# Antibody Fv variants against an Activator of Hsp90 ATPase homologue 1/2-like C-terminal domain-containing protein

Target sequence: MVNYVINAPPGIQEFIITRIFNESRGIVFKTVTDPLLVPQWWGPSRLTTKVHKMVVTPGGSWRFLQWDEGGKEYGFHGVYHDVVIPDRLVYTMEFEGLPGHASLVIDKFTEQDRKTTMTSKTIFQSIEDRDQMLQWGMEEGTSETTKRLNELLAKNEFKNKLKKEGLLE

Starting Fv, with heavy (HC) and light (LC) chains each numbered sequentially: VH: QVQLVQSGAEVKKPGASVKVSCKASGYTITSYAINWVRQATGQGLEWMGWIIIRIDKAGYAQKFQGRVTMTRNTSISTAYMELSSLRSEDTAVYYCARFYGFVIGNGFGYWGQGTTVTVSS VL: QSVLTQPPSVSAAPGQKVTISCSGSSSNIGVFFVSWYQQLPGTAPKLLIYDADSRPSGIPDRFSGSKSGTSATLGITGLQTGDEADYYCGTLDLSGIIKTVFGGGTKLTVL

All structures and effects described here are predictions, and none rests on a binding measurement.

## LC F33Y/L92D

The LC F33Y/L92D mutant is predicted to bind far more weakly than the starting design, which serves as the initial reference. LC Phe33 in CDR-L1 has no stable target contact, and LC Leu92 in CDR-L3 only grazes target Gln132 and Trp136. The mutant cannot be placed reliably on the target. A carboxylate beside the indole may be costly, but the two changes are not tested separately.

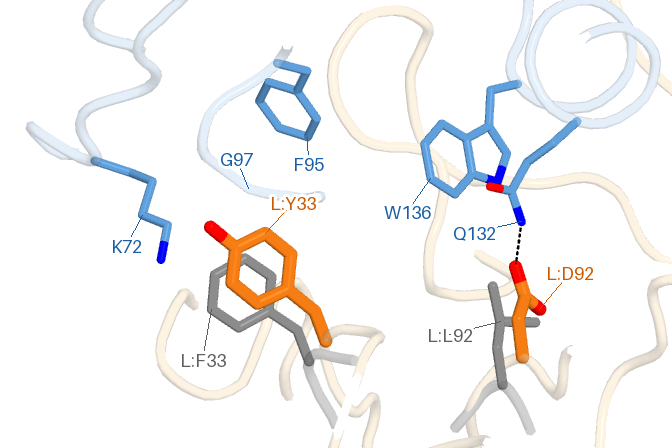
LC F33Y/L92D near target Phe95, Gln132 and Trp136, with old side chains in gray, new ones in orange and target residues in blue. The close-ups each come from a single predicted structure, whose polar contacts are dashed; the text follows the consensus of the predictions, so the two can differ.

## HC Y32F

HC Y32F, in CDR-H1, comes out behind in the prediction. HC Tyr32 lies against target Trp136, Gly137 and Glu140 and hydrogen-bonds to that glutamate. Phenylalanine keeps the ring but lacks the hydroxyl, suggesting that the bond matters, although the mutant's binding mode is uncertain.

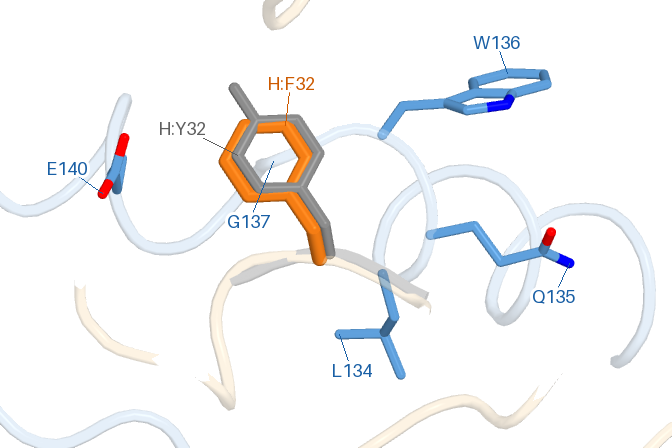
HC Y32F beside target Trp136, Gly137 and Glu140.

## HC T28P/I55K

Predicted affinity is much lower for HC T28P/I55K. In the reference, HC Thr28 in CDR-H1 brushes target Glu139, while HC Ile55 in CDR-H2 rests on target Ala8 and Leu134. No dependable complex emerges for the mutant. Lysine may suit that nonpolar patch poorly, proline may distort CDR-H1, or both.

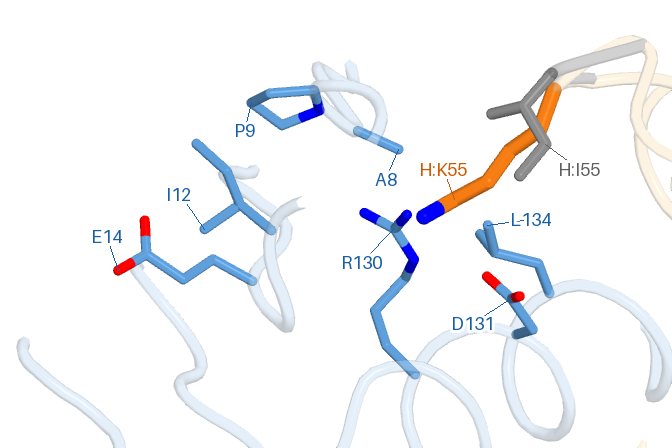
HC I55K, overlaid on the reference pose, near target Ala8, Asp131 and Leu134.

## LC Y50L

The framework change LC Y50L leaves predicted affinity about the same and is not retained. LC Tyr50 hydrogen-bonds to target Asp68, whereas leucine makes no persistent contact. The bond from HC Ser31 to the target Glu140 backbone and the contact of HC Phe102 with target Gly141 also disappear. These interactions therefore seem to contribute little.

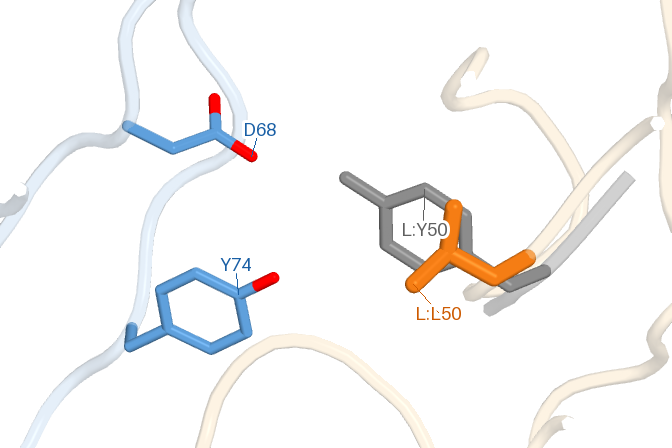
LC Y50L with target Asp68 and Tyr74.

## HC I52Y/F99I

HC I52Y/F99I is a far poorer predicted binder. HC Ile52 in CDR-H2 fits against the helical target residues Asp131, Leu134 and Gln135, and HC Phe99 in CDR-H3 meets target Trp136. The mutant's contacts cannot be assigned with confidence. Tyrosine could crowd the helix, and isoleucine gives up an aromatic partner for the tryptophan, but their shares of the loss are unknown.

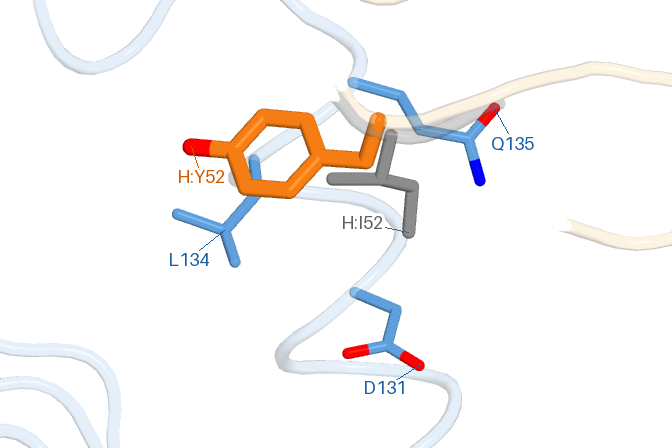
HC I52Y, overlaid on the reference pose, with target Asp131, Leu134 and Gln135.

## HC I52R

HC I52R alone comes out far behind in the prediction. It replaces the compact isoleucine on target Asp131, Leu134 and Gln135 with a long, charged side chain, and no reliable pose results. Although arginine could in principle pair with the aspartate, close nonpolar packing appears more important here.

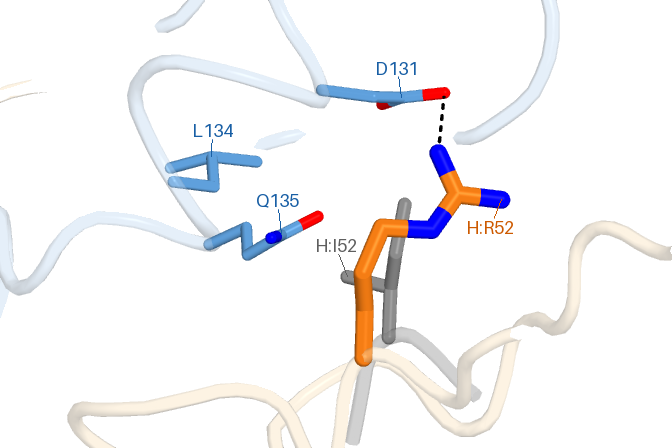
HC I52R facing target Asp131, Leu134 and Gln135.

## HC I52N/F102K

HC I52N/F102K is predicted to bind much more weakly. Besides altering the helix contact of HC Ile52, it removes HC Phe102 of CDR-H3, which covers target Pro44, Gly137, Met138 and Gly141. Glycines leave the backbone accessible to a flat ring. The mutant's placement is unresolved, and lost hydrophobic packing at either position could be responsible.

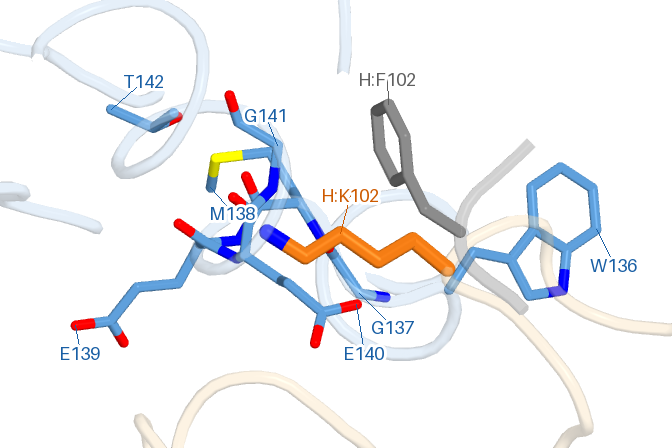
HC F102K, overlaid on the reference pose, near target Gly137, Met138 and Gly141.

## HC Y32N/F102Q

For HC Y32N/F102Q, predicted affinity is far lower, so the starting design remains the reference. HC Tyr32 and Phe102 both contact target Gly137 and its neighbours. With amides replacing both rings, the Fv finds no well-defined position, plausibly because smaller polar groups cannot cover the same surface.

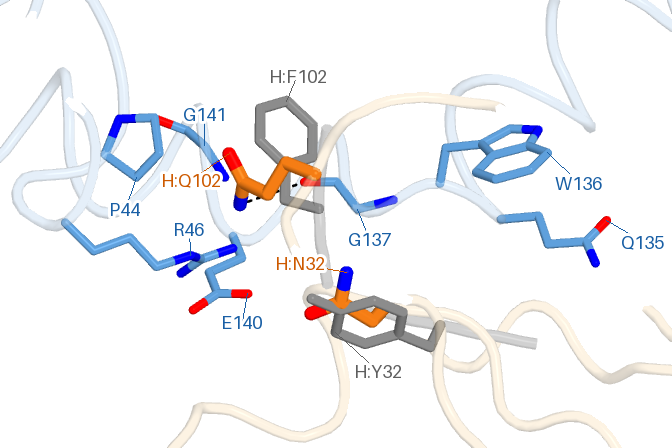
HC Y32N/F102Q around target Pro44, Trp136, Gly137 and Glu140.

## HC G101R/V103L

The CDR-H3 mutant HC G101R/V103L is predicted to bind more tightly and becomes the reference. HC Gly101 only skims target Arg46 and Trp136. Arginine forms a salt bridge with target Glu69 and lies against target Arg46, despite their like charges. HC Val103 contacts target Tyr74, Phe76 and Phe95, of which leucine keeps Phe76.

Elsewhere, HC Arg54 gains a hydrogen bond to the target Ile6 backbone and LC Leu92 settles against target Trp136, while the bonds from HC Ser31 to target Glu140 and from LC Tyr50 to target Asp68 are lost. The salt bridge may outweigh the nearby repulsion, but neither change can be credited alone.

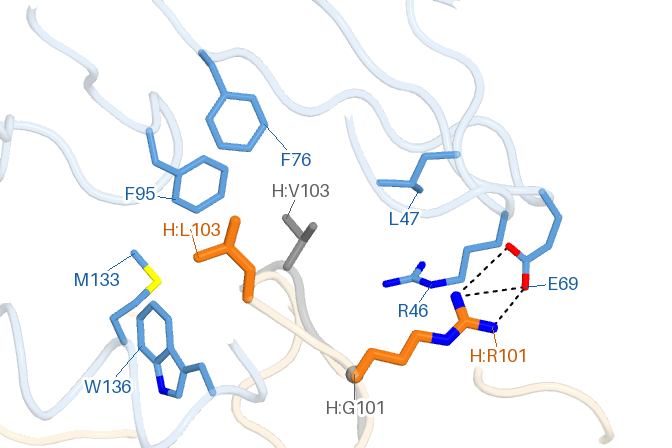
HC G101R/V103L among target Arg46, Glu69, Phe76 and Phe95.

## HC N106L

HC N106L comes out ahead in the prediction and is carried forward. HC Asn106 in CDR-H3 has no consistent target partner, whereas leucine reaches target Trp136. Added nonpolar contact with the indole probably explains the gain. HC Leu103 also picks up target Phe95, and HC Lys57 loses its packing against target Asp131.

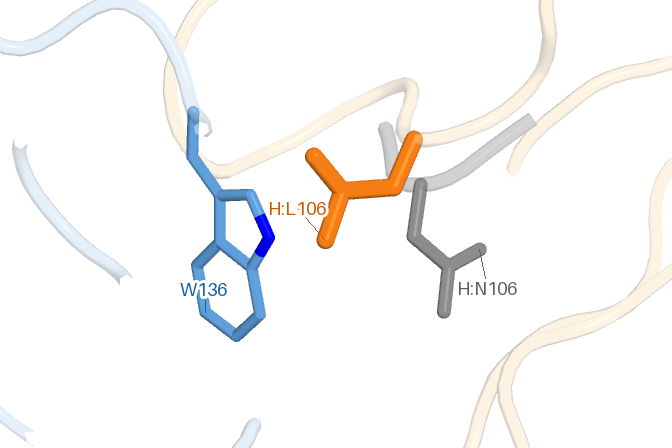
HC N106L beside target Trp136.

## LC L92I

LC L92I comes out about level in the prediction, and the reference keeps leucine. Both isomers contact target Trp136, so the position seems tolerant of altered branching. HC Leu103 loses a contact with the same tryptophan at no evident net cost.

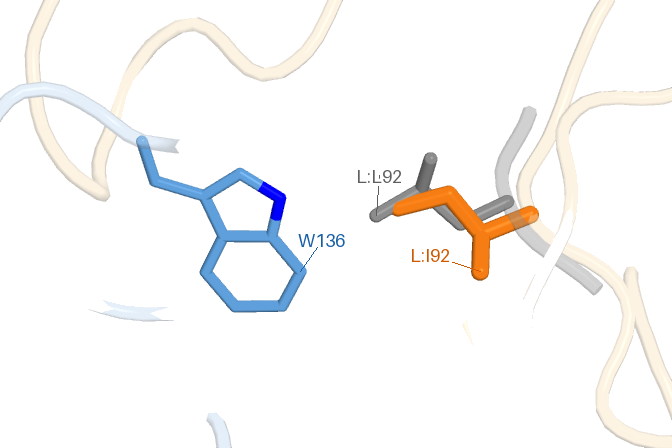
LC L92I next to target Trp136.

## HC F102Y

HC F102Y is a poorer predicted binder. Tyrosine preserves the phenylalanine's contacts with target Gly137, Met138 and Gly141 and adds a backbone hydrogen bond to target Arg46. HC Leu103 loses target Trp136, but that also happens with LC L92I, so the contacts do not readily explain the result. The hydroxyl may be costly to bury.

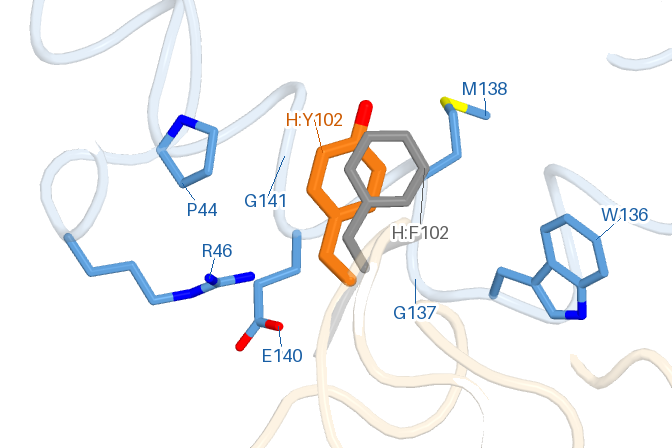
HC F102Y with target Arg46, Gly137, Met138 and Gly141.

## HC A33Y/W50Y

HC A33Y/W50Y is predicted to bind far more weakly. HC Ala33 in CDR-H1 and HC Trp50 in CDR-H2 both press against target Gln135, with which the alanine also shares a backbone-to-backbone hydrogen bond. The mutant yields no trustworthy complex. A bulky replacement for alanine could prevent this close approach, and the smaller ring at HC position 50 may also contribute.

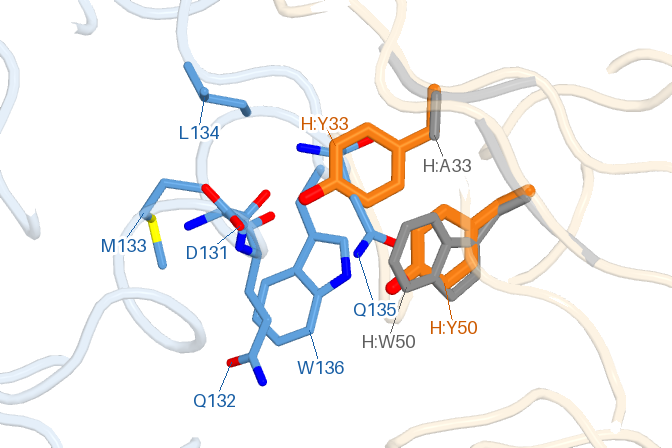
HC A33Y/W50Y, overlaid on the reference pose, along target Asp131 to Trp136.

## HC S31F

Predicted affinity is higher with HC S31F, which joins the reference. HC Ser31 in CDR-H1 makes a main-chain hydrogen bond with target Gly137. Phenylalanine instead lies across target Glu139 and Glu140, and HC Arg54 loses its packing with target Ile6. The ring probably gains by covering the glutamates' methylene groups, which offer nonpolar surface even in an acidic patch.

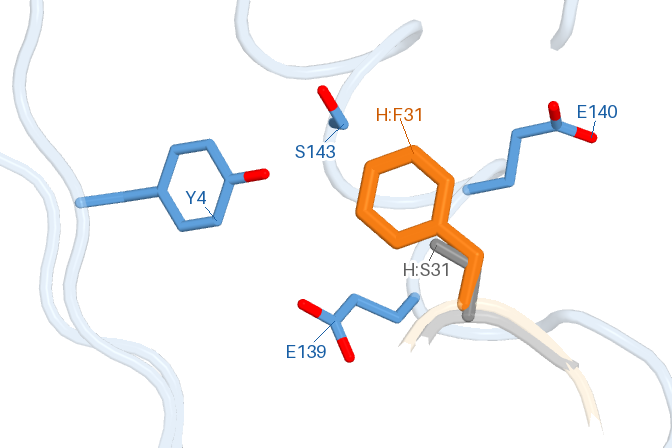
HC S31F near target Tyr4, Glu139, Glu140 and Ser143.

## HC F31S/LC V31R

HC F31S/LC V31R comes out behind in the prediction, and neither change is kept. HC Ser31 recovers its backbone bond with target Gly137 but gives up the ring contacts with target Glu139 and Glu140. In CDR-L1, LC Val31 has no lasting contact, while arginine hydrogen-bonds to target His101. Given the preceding mutant, loss of the ring is the likely cause, and the new bond does not appear to compensate.

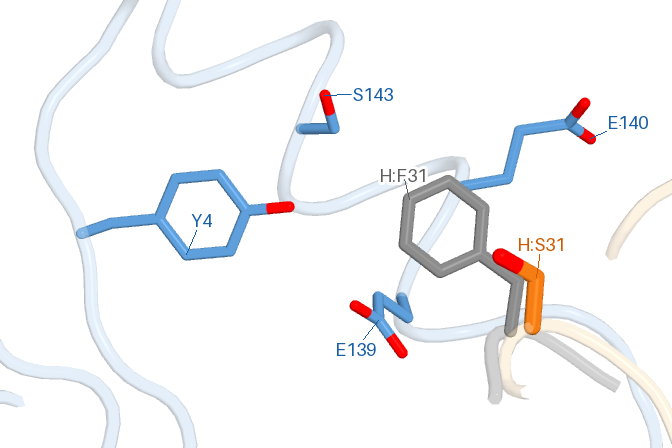
HC F31S near target Tyr4, Glu139, Glu140 and Ser143.

## HC S31F/G101R/V103L/N106L

The best design of the series carries HC S31F/G101R/V103L/N106L with an unchanged LC. It is predicted to bind far more tightly than the starting design, and its interface is modelled with confidence.

Final sequences: VH: QVQLVQSGAEVKKPGASVKVSCKASGYTITFYAINWVRQATGQGLEWMGWIIIRIDKAGYAQKFQGRVTMTRNTSISTAYMELSSLRSEDTAVYYCARFYRFLIGLGFGYWGQGTTVTVSS VL: QSVLTQPPSVSAAPGQKVTISCSGSSSNIGVFFVSWYQQLPGTAPKLLIYDADSRPSGIPDRFSGSKSGTSATLGITGLQTGDEADYYCGTLDLSGIIKTVFGGGTKLTVL

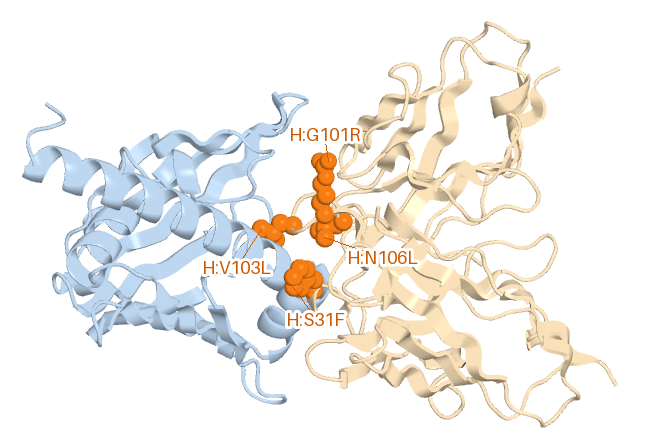
The whole final complex, with the target in pale blue, the Fv in pale orange and side chains that differ from the start as orange spheres.

The predictions favor a hydrophobic enclosure for target Trp136, formed by HC Tyr32, Phe99, Phe102, Leu103 and Leu106, with leucine or isoleucine at LC position 92. Along target Gly137 to Gly141 they favor aromatic rings: phenylalanine at HC positions 31 and 102, and tyrosine at HC position 32, where it bonds to target Glu140. The target helix from Asp131 to Gln135 appears best served by nonpolar packing from HC Ala33, Trp50, Ile52 and Ile55.

Modelled salt bridges complete the site, joining HC Arg54, Lys57 and Arg101 to target Glu139, Asp131 and Glu69, respectively, and LC Asp53 to target Lys72, although none is tested alone. The hydrogen bond from LC Tyr50 appears dispensable.

The predictions disfavor arginine at HC position 52, removing the hydroxyl of HC Tyr32 and adding one to HC Phe102. Less certainly, because the evidence comes from paired changes, they also disfavor added bulk at HC positions 33 and 52, and charged or amide side chains in place of HC Ile55, HC Phe102 or LC Leu92.